The target is a LexA repressor DNA-binding domain-containing protein from a Chloroflexota bacterium.

Target sequence: MKTCPNIPDSYMNNPAVRFVLEQRSSAEKTIASCDKLLAQYVVENLPDNEVNITLPDLTPTQDEALCFIVHNYISKGESPTLREIMNHMGWHWTNSASNVVAALEKKGYLQKTKHGHRSIVPLYNRERRRVPQNERKQGGGV

Starting minibinder sequence: MSEVDERLDELNKMMYAAAERDDVEAFREAYEAFLKVLAEAGMPPDLEYARENFGELWKELLARQ

The predicted pose of the binder on its target:
């Protein structure tokens, strides 16, 4: 990664230089915050080293839909609804999302639970690595 | 769009029913109609999905022959 340029001390009194350095500092803080969130997602969702080679290939459409489902599951603690999948994919036919979810389930990348609220559980990601399962639903539950 | 959705739902049911009874001709006819409806409605993401999804179903049907 590139480091901050070396700026001579005499330039630090220039208001334009100070303004630019302040803007850069703000951007660096934003990047650091994003890096922390990404690192947290990687740790919480780090795939094990095992690749499940028994899983069939995905079509490009199935691949994109799975990626969205896995991302939502990891980042939000719950899988997306069928409507959210449709919106992400740009589909207008109402059963397109249910059909792609059925195809992914048949291929072994996800399963549906019998209890219908956000019932999609991703099992493997696009690299055929196991998706860590969320335990959030038990935390704080009364 | 509800009329387009209803036609697509009907054709979707026809395709899966044809696959269940191993009727290749009925499947192909419904599949071609499904794609035509999507093309005429101007729904390119759905059209690409349909080619991929029902192409796989077609291959499965042929493998059972």
């Amino acid at each position: 990664m590139k480091t901050c340029p070396n700026i001579p001390d005499s330039y630090m009194n220039n208001p334009a230089v100070r303004f630019v350095l302040e803007q850069r500092s703000s951007a660096e803080k934003t990047i650091a915050s994003c890096d922390k969130l990404l690192a947290q997602y990687v740790v919480e969702n780090l795939p094990d080293n095992e690749v499940n080679i028994t899983l069939p290939d995905l079509t490009p459409t199935q691949d994109e839909a799975l990626c969205f489902i896995v991302h939502n599951y990891i980042s939000k603690g719950e899988s997306p609804t069928l409507r959210e999948i449709m919106n992400h994919m740009g589909w207008h036919w109402t059963n397109s999302a249910s059909n792609v979810v059925a195809a992914l389930e048949k291929k072994g990348y996800l399963q549906k639970t019998k209890h219908g609220h956000r019932s999609i559980v991703p099992l493997y990601n696009r690299e055929r690595r196991r998706v860590p399962q969320n335990e959030r639903k038990q935390g704080g539950g009364v | 769009m509800s009329e387009v959705d209803e036609r697509l739902d009907e054709l979707n049911k026809m395709m899966y029913a044809a696959a269940e009874r191993d009727d290749v001709e009925a499947f192909r006819e419904a599949y071609e109609a499904f794609l035509k409806v999507l093309a005429e409605a101007g729904m390119p993401p759905d059209l690409e999905y349909a080619r991929e999804n029902f192409g796989e179903l077609w291959k499965e049907l042929l493998a059972r022959q």

All structures and binding outcomes described here are computed rather than measured.

The first variant makes the swap Asn53Asp in binder helix 3, where the asparagine grazes target Asn99 and Ala103. If it is introduced, predicted binding is greatly impaired, and the starting design remains the incumbent. No reliable pose emerges, perhaps because a negative charge is poorly accommodated here.

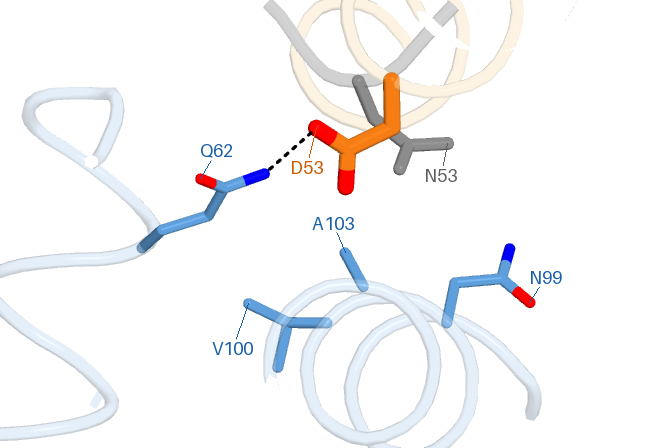
Asn53Asp near target Gln62, Asn99, Val100 and Ala103, with the old side chain gray, the new one orange and target residues blue. The close-ups each come from a single predicted structure, whose polar contacts are dashed; the text follows the consensus of the predictions, so the two can differ.

Asp5Ala and Glu60Gln replace a helix 1 residue resting against target Trp93 and a helix 3 residue salt-bridged to target Lys106. The pair is predicted to fall far short of the incumbent. The binder's placement becomes uncertain, and losing either acid could be responsible.

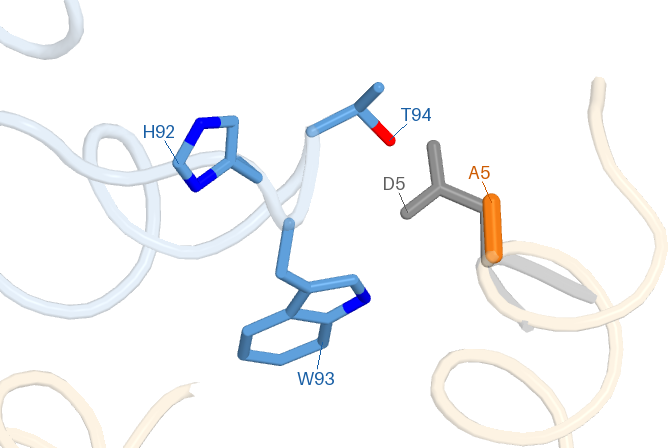
Asp5Ala, overlaid on the incumbent's pose, near target His92, Trp93 and Thr94.

Tyr49Phe removes the hydroxyl from a helix 3 ring lying against target Thr61, Trp91, Ser96, Asn99 and Val100. Predicted affinity goes up, and this variant becomes the incumbent. The ring keeps those neighbours and reaches target Trp93, suggesting that the hydroxyl fits this partly nonpolar site poorly. Binder Tyr16 replaces Asn12 in hydrogen bonding to target Asn99, while binder Asp5 and Pro45 gain backbone-mediated hydrogen bonds with target Thr94 and Trp91, respectively.

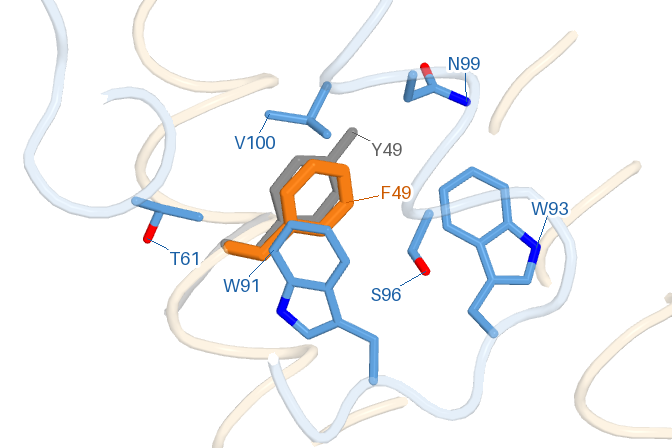
Tyr49Phe among target Thr61, Trp91, Trp93, Ser96, Asn99 and Val100.

Phe49Lys replaces that ring, and Glu52Arg replaces a helix 3 acid that touches target Pro60 and hydrogen bonds to target Thr59 and Thr61. On assessment, the binder is expected to perform far below the incumbent. No convincing complex forms. Burying a lysine and losing a hydrogen bond acceptor are both plausible costs.

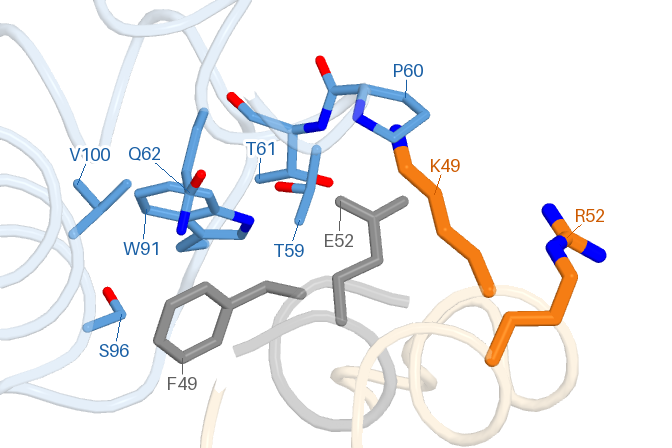
Phe49Lys and Glu52Arg, overlaid on the incumbent's pose, near target Thr59, Thr61, Trp91 and Val100.

Asn53Asp returns, now alongside binder Phe49, again altering a light contact with target Asn99 and Ala103. With this swap, the computed verdict is severe impairment. The pose is again unresolved, which suggests that even a marginal contact can be sensitive to charge.

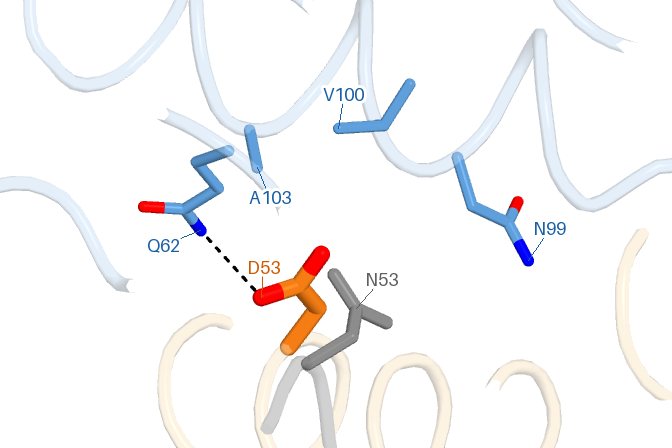
Asn53Asp beside target Gln62, Asn99, Val100 and Ala103.

Phe34Gln puts an amide in helix 2, where the phenylalanine leans on target Trp93. Against the incumbent, it is predicted to underperform by a wide margin. The binder cannot be placed reliably, probably because a polar group makes a poor cover for the indole ring.

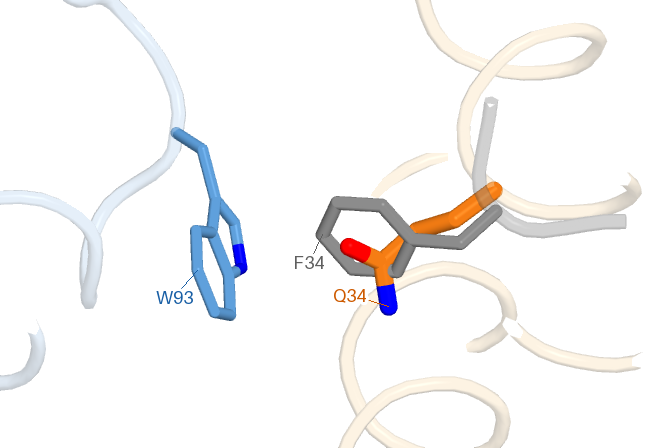
Phe34Gln, overlaid on the incumbent's pose, beside target Trp93.

Asp46Tyr and Phe49Thr alter two helix 3 residues touching target Trp91, of which the aspartate also hydrogen bonds to the backbone of target His92 and Trp93. Predicted affinity drops steeply. No dependable pose remains. Tyrosine seems too bulky to reproduce those bonds, although this variant cannot separate the two swaps.

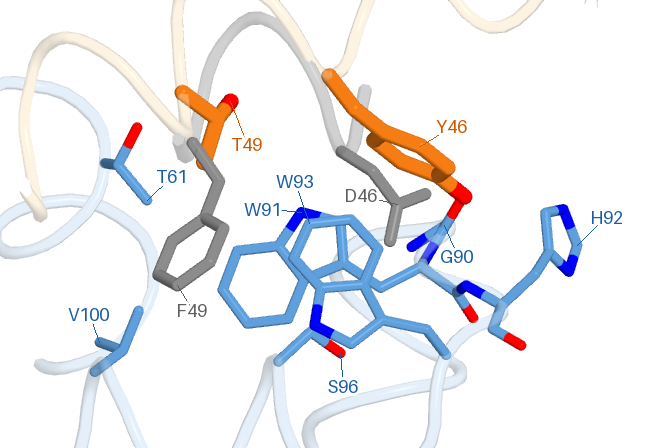
Asp46Tyr and Phe49Thr near target Thr61, Trp91, His92, Trp93 and Ser96.

Tyr16Phe removes the hydroxyl from the helix 1 residue that hydrogen bonds to target Asn99. As modelled, this binder performs much worse than the incumbent. Its docking is uncertain, suggesting that the bond, which a phenyl ring cannot make, matters in this background.

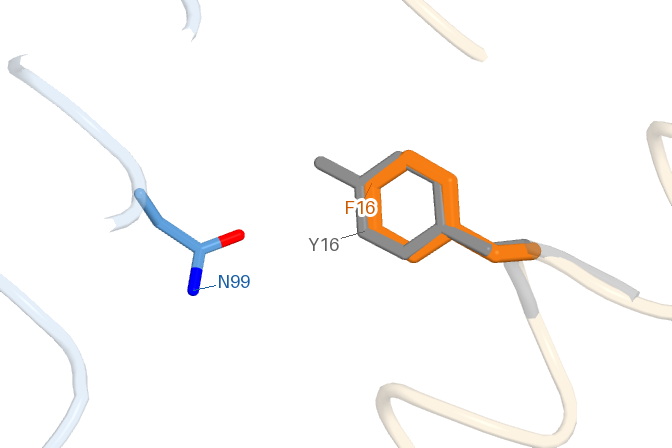
Tyr16Phe, overlaid on the incumbent's pose, beside target Asn99.

Phe34Pro revisits the helix 2 contact with target Trp93. If proline is introduced, binding is expected to suffer greatly. No trustworthy pose is found. Proline has little reach and lacks a backbone amide hydrogen, so it may both uncover the tryptophan and distort the helix.

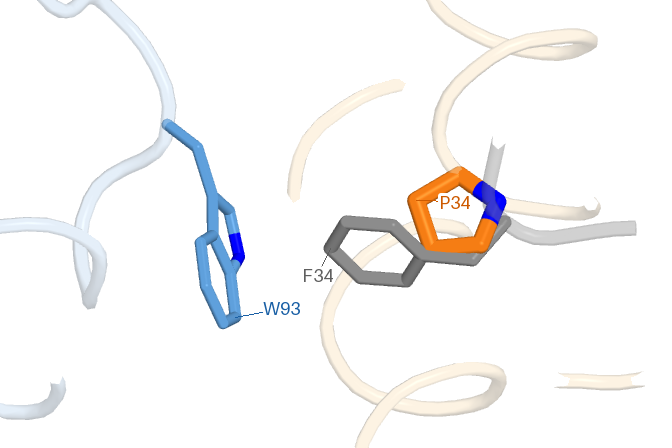
Phe34Pro, overlaid on the incumbent's pose, beside target Trp93.

Asp46Leu changes only the aspartate that touches target Trp91 and bonds to the backbone of target His92 and Trp93. Its predicted standing is far below the incumbent's. The complex is unresolved. Leucine has a similar branched shape but no polar tip, which points to the hydrogen bonds as the important feature.

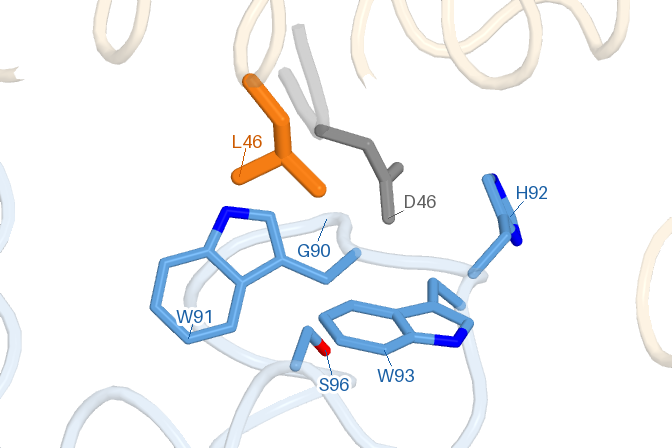
Asp46Leu, overlaid on the incumbent's pose, near target Trp91, His92, Trp93 and Ser96.

Phe34Met exchanges the ring against target Trp93 for a flexible, nonpolar chain. Predicted affinity rises, and the swap joins Tyr49Phe in the incumbent. Methionine keeps the contact, and binder Met43 now meets the same tryptophan, so flexibility may allow a closer fit. Binder Asn12 regains its hydrogen bond to target Asn99, against which binder Tyr16 now simply rests, while binder Asp5 loses its bonds to target Thr94.

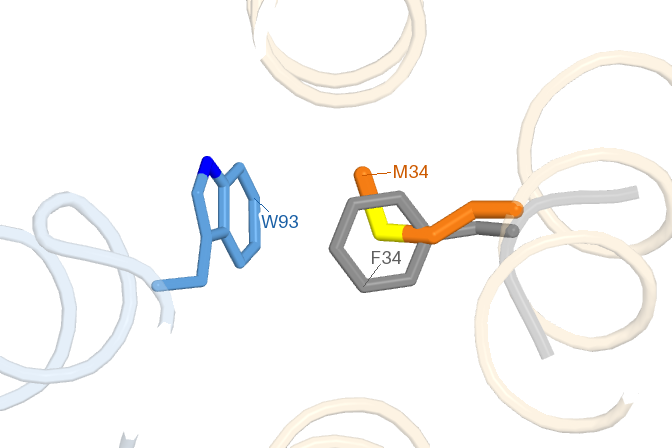
Phe34Met beside target Trp93.

Arg51Met removes a positive charge from a helix 3 position with no persistent target contact. On assessment, predicted binding falls far below the incumbent's. Methionine makes no lasting contact either, yet the pose shifts. Direct contacts do not explain the loss.

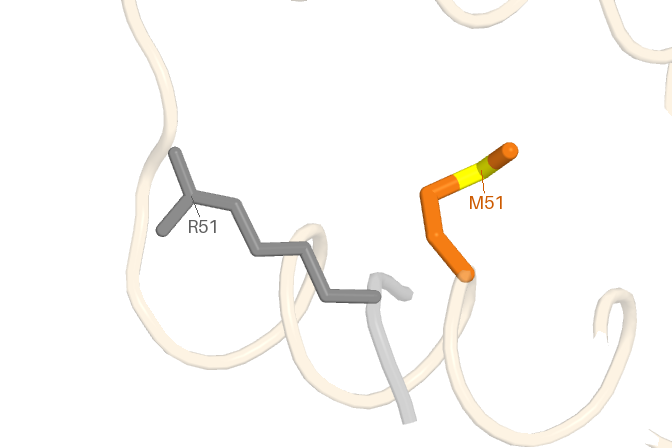
Arg51Met, with no target residue close enough to draw.

Tyr31Phe alters a helix 2 residue without stable target contact, while Glu52Asp shortens the acid lying against target Thr59, Pro60 and Thr61. With both introduced, the computed verdict is improvement, and both pass into the incumbent. Binder Asp52 keeps the hydrogen bonds to both threonines but leaves the proline, binder Phe31 stays out of contact, and the salt bridge from binder Glu60 to target Lys106 disappears. A shorter acid may be easier to immobilize, but neither swap can be credited alone.

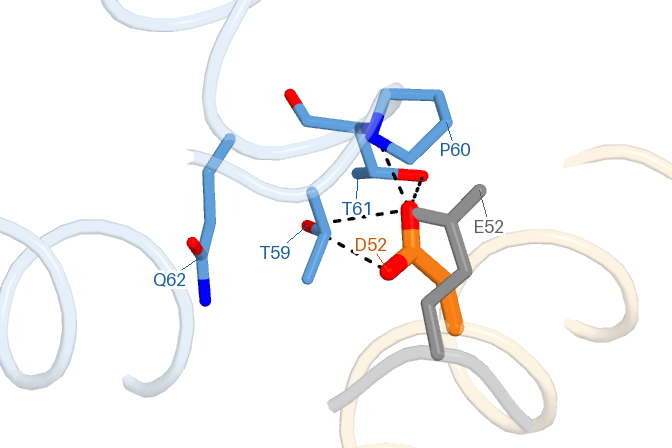
Glu52Asp beside target Thr59, Pro60, Thr61 and Gln62.

Tyr16Glu and Asn53Asp place acids at two positions near target Asn99, which the tyrosine lies against and the asparagine only brushes. The pair is predicted to trail the incumbent badly. No clear pose emerges. Asn53Asp may suffice to explain this, given its earlier behaviour, leaving the effect of Tyr16Glu unknown.

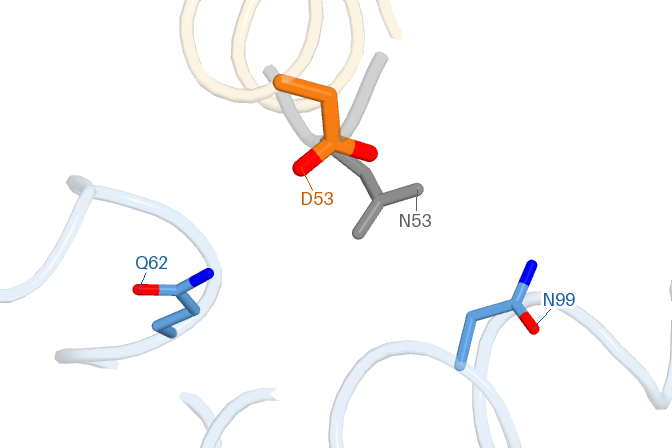
Asn53Asp, overlaid on the incumbent's pose, near target Gln62 and Asn99.

Ala17Arg enlarges a helix 1 residue that has no regular contact with the target. Predicted affinity stays about the same, and the incumbent is retained. Arginine finds no steady partner either and presumably remains in solvent.

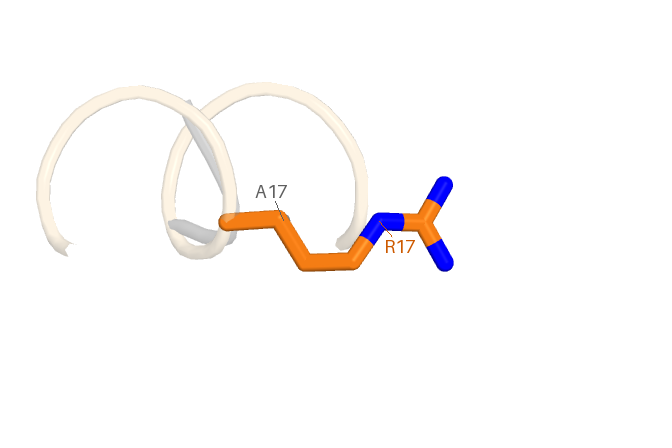
Ala17Arg, with no target residue close enough to draw.

Asp9Gly removes a helix 1 side chain hydrogen bonded to target Trp93 and Asn95, while Glu48Ser shortens a helix 3 residue that skims target Thr61. As modelled, the binder greatly underperforms the incumbent. Its placement is uncertain. Lost bonds and a helix loosened by glycine are plausible causes, although Glu48Ser may contribute.

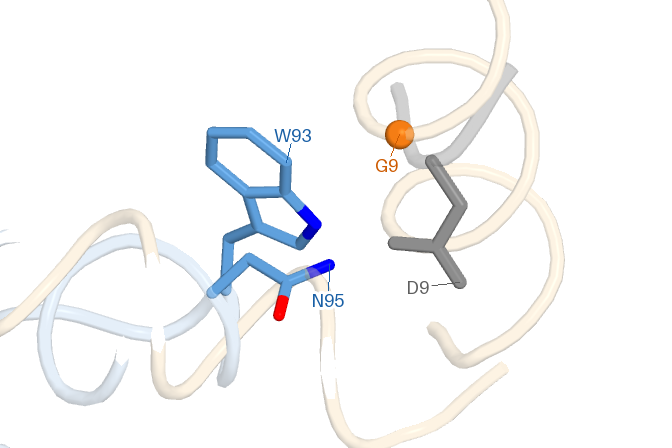
Asp9Gly, overlaid on the incumbent's pose, near target Trp93 and Asn95.

Phe49His makes the ring beside target Trp91 and Val100 more polar, and Asp52Gly deletes the acid bonded to target Thr59 and Thr61. If both are introduced, predicted binding is heavily impaired. No credible pose remains, possibly because the threonines lose their partner, although the histidine's share is unknown.

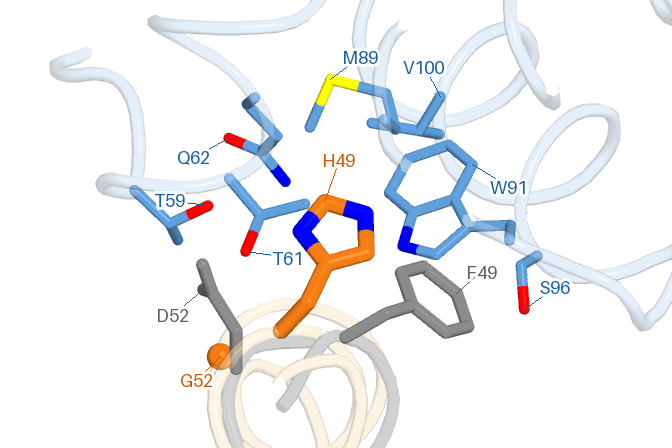
Phe49His and Asp52Gly, overlaid on the incumbent's pose, near target Thr59, Thr61, Trp91 and Val100.

Pro45Thr replaces a helix 3 residue that touches target Gly90 and makes a backbone hydrogen bond to target Trp91, while Phe49Thr removes the ring spanning target Thr61, Trp91, Ser96, Asn99 and Val100. The pair is predicted to roughly match the incumbent and is not carried forward. Binder Thr45 contacts target Gly90 and Trp91 without the backbone bond. Binder Thr49 retains only target Thr61 and Trp91, hydrogen bonding to the latter. New hydrogen bonds from binder Tyr16 to target Asn99 and binder Asn53 to target Gln62 may offset the lost packing. This tolerance hints that Asp46Tyr is the costlier partner in the earlier Phe49Thr variant.

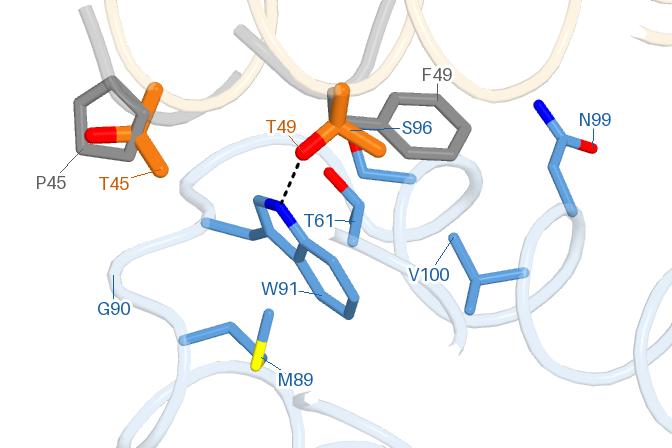
Pro45Thr and Phe49Thr near target Thr61, Gly90, Trp91, Ser96 and Val100.

The best design overall carries Tyr31Phe, Phe34Met, Tyr49Phe and Glu52Asp. It is predicted to bind far better than the starting design, with a confidently modelled interface.

Final sequence: MSEVDERLDELNKMMYAAAERDDVEAFREAFEAMLKVLAEAGMPPDLEFARDNFGELWKELLARQ

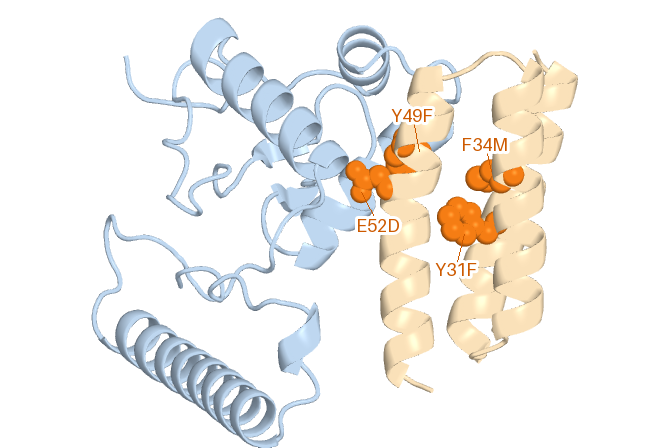
The final complex, with the target pale blue, the binder pale orange and side chains that differ from the start as orange spheres.

The predictions favor a binder that surrounds target Trp91 and Trp93 with nonpolar surface while satisfying nearby polar groups. Binder Leu8 and Met34 cover target Trp93, with methionine preferred to phenylalanine at position 34. At binder position 49, phenylalanine is preferred to tyrosine, although threonine is tolerated alongside Pro45Thr.

The favored polar anchors are mostly acids. Binder Asp46 holds the backbone of target His92 and Trp93, binder Asp9 bonds to target Trp93 and Asn95, and binder Asp52 engages target Thr59 and Thr61. Binder Asn12 and Tyr16 meet target Asn99, and binder Glu56 reaches target Gln62 and Lys107, although positions 12 and 56 are untested.

Within the binder, the predictions argue against aspartate at 53, glutamine or proline at 34, and leucine at 46. They also counsel caution in removing the Tyr16 hydroxyl or replacing Arg51, which appears to matter despite making no persistent contact with the target.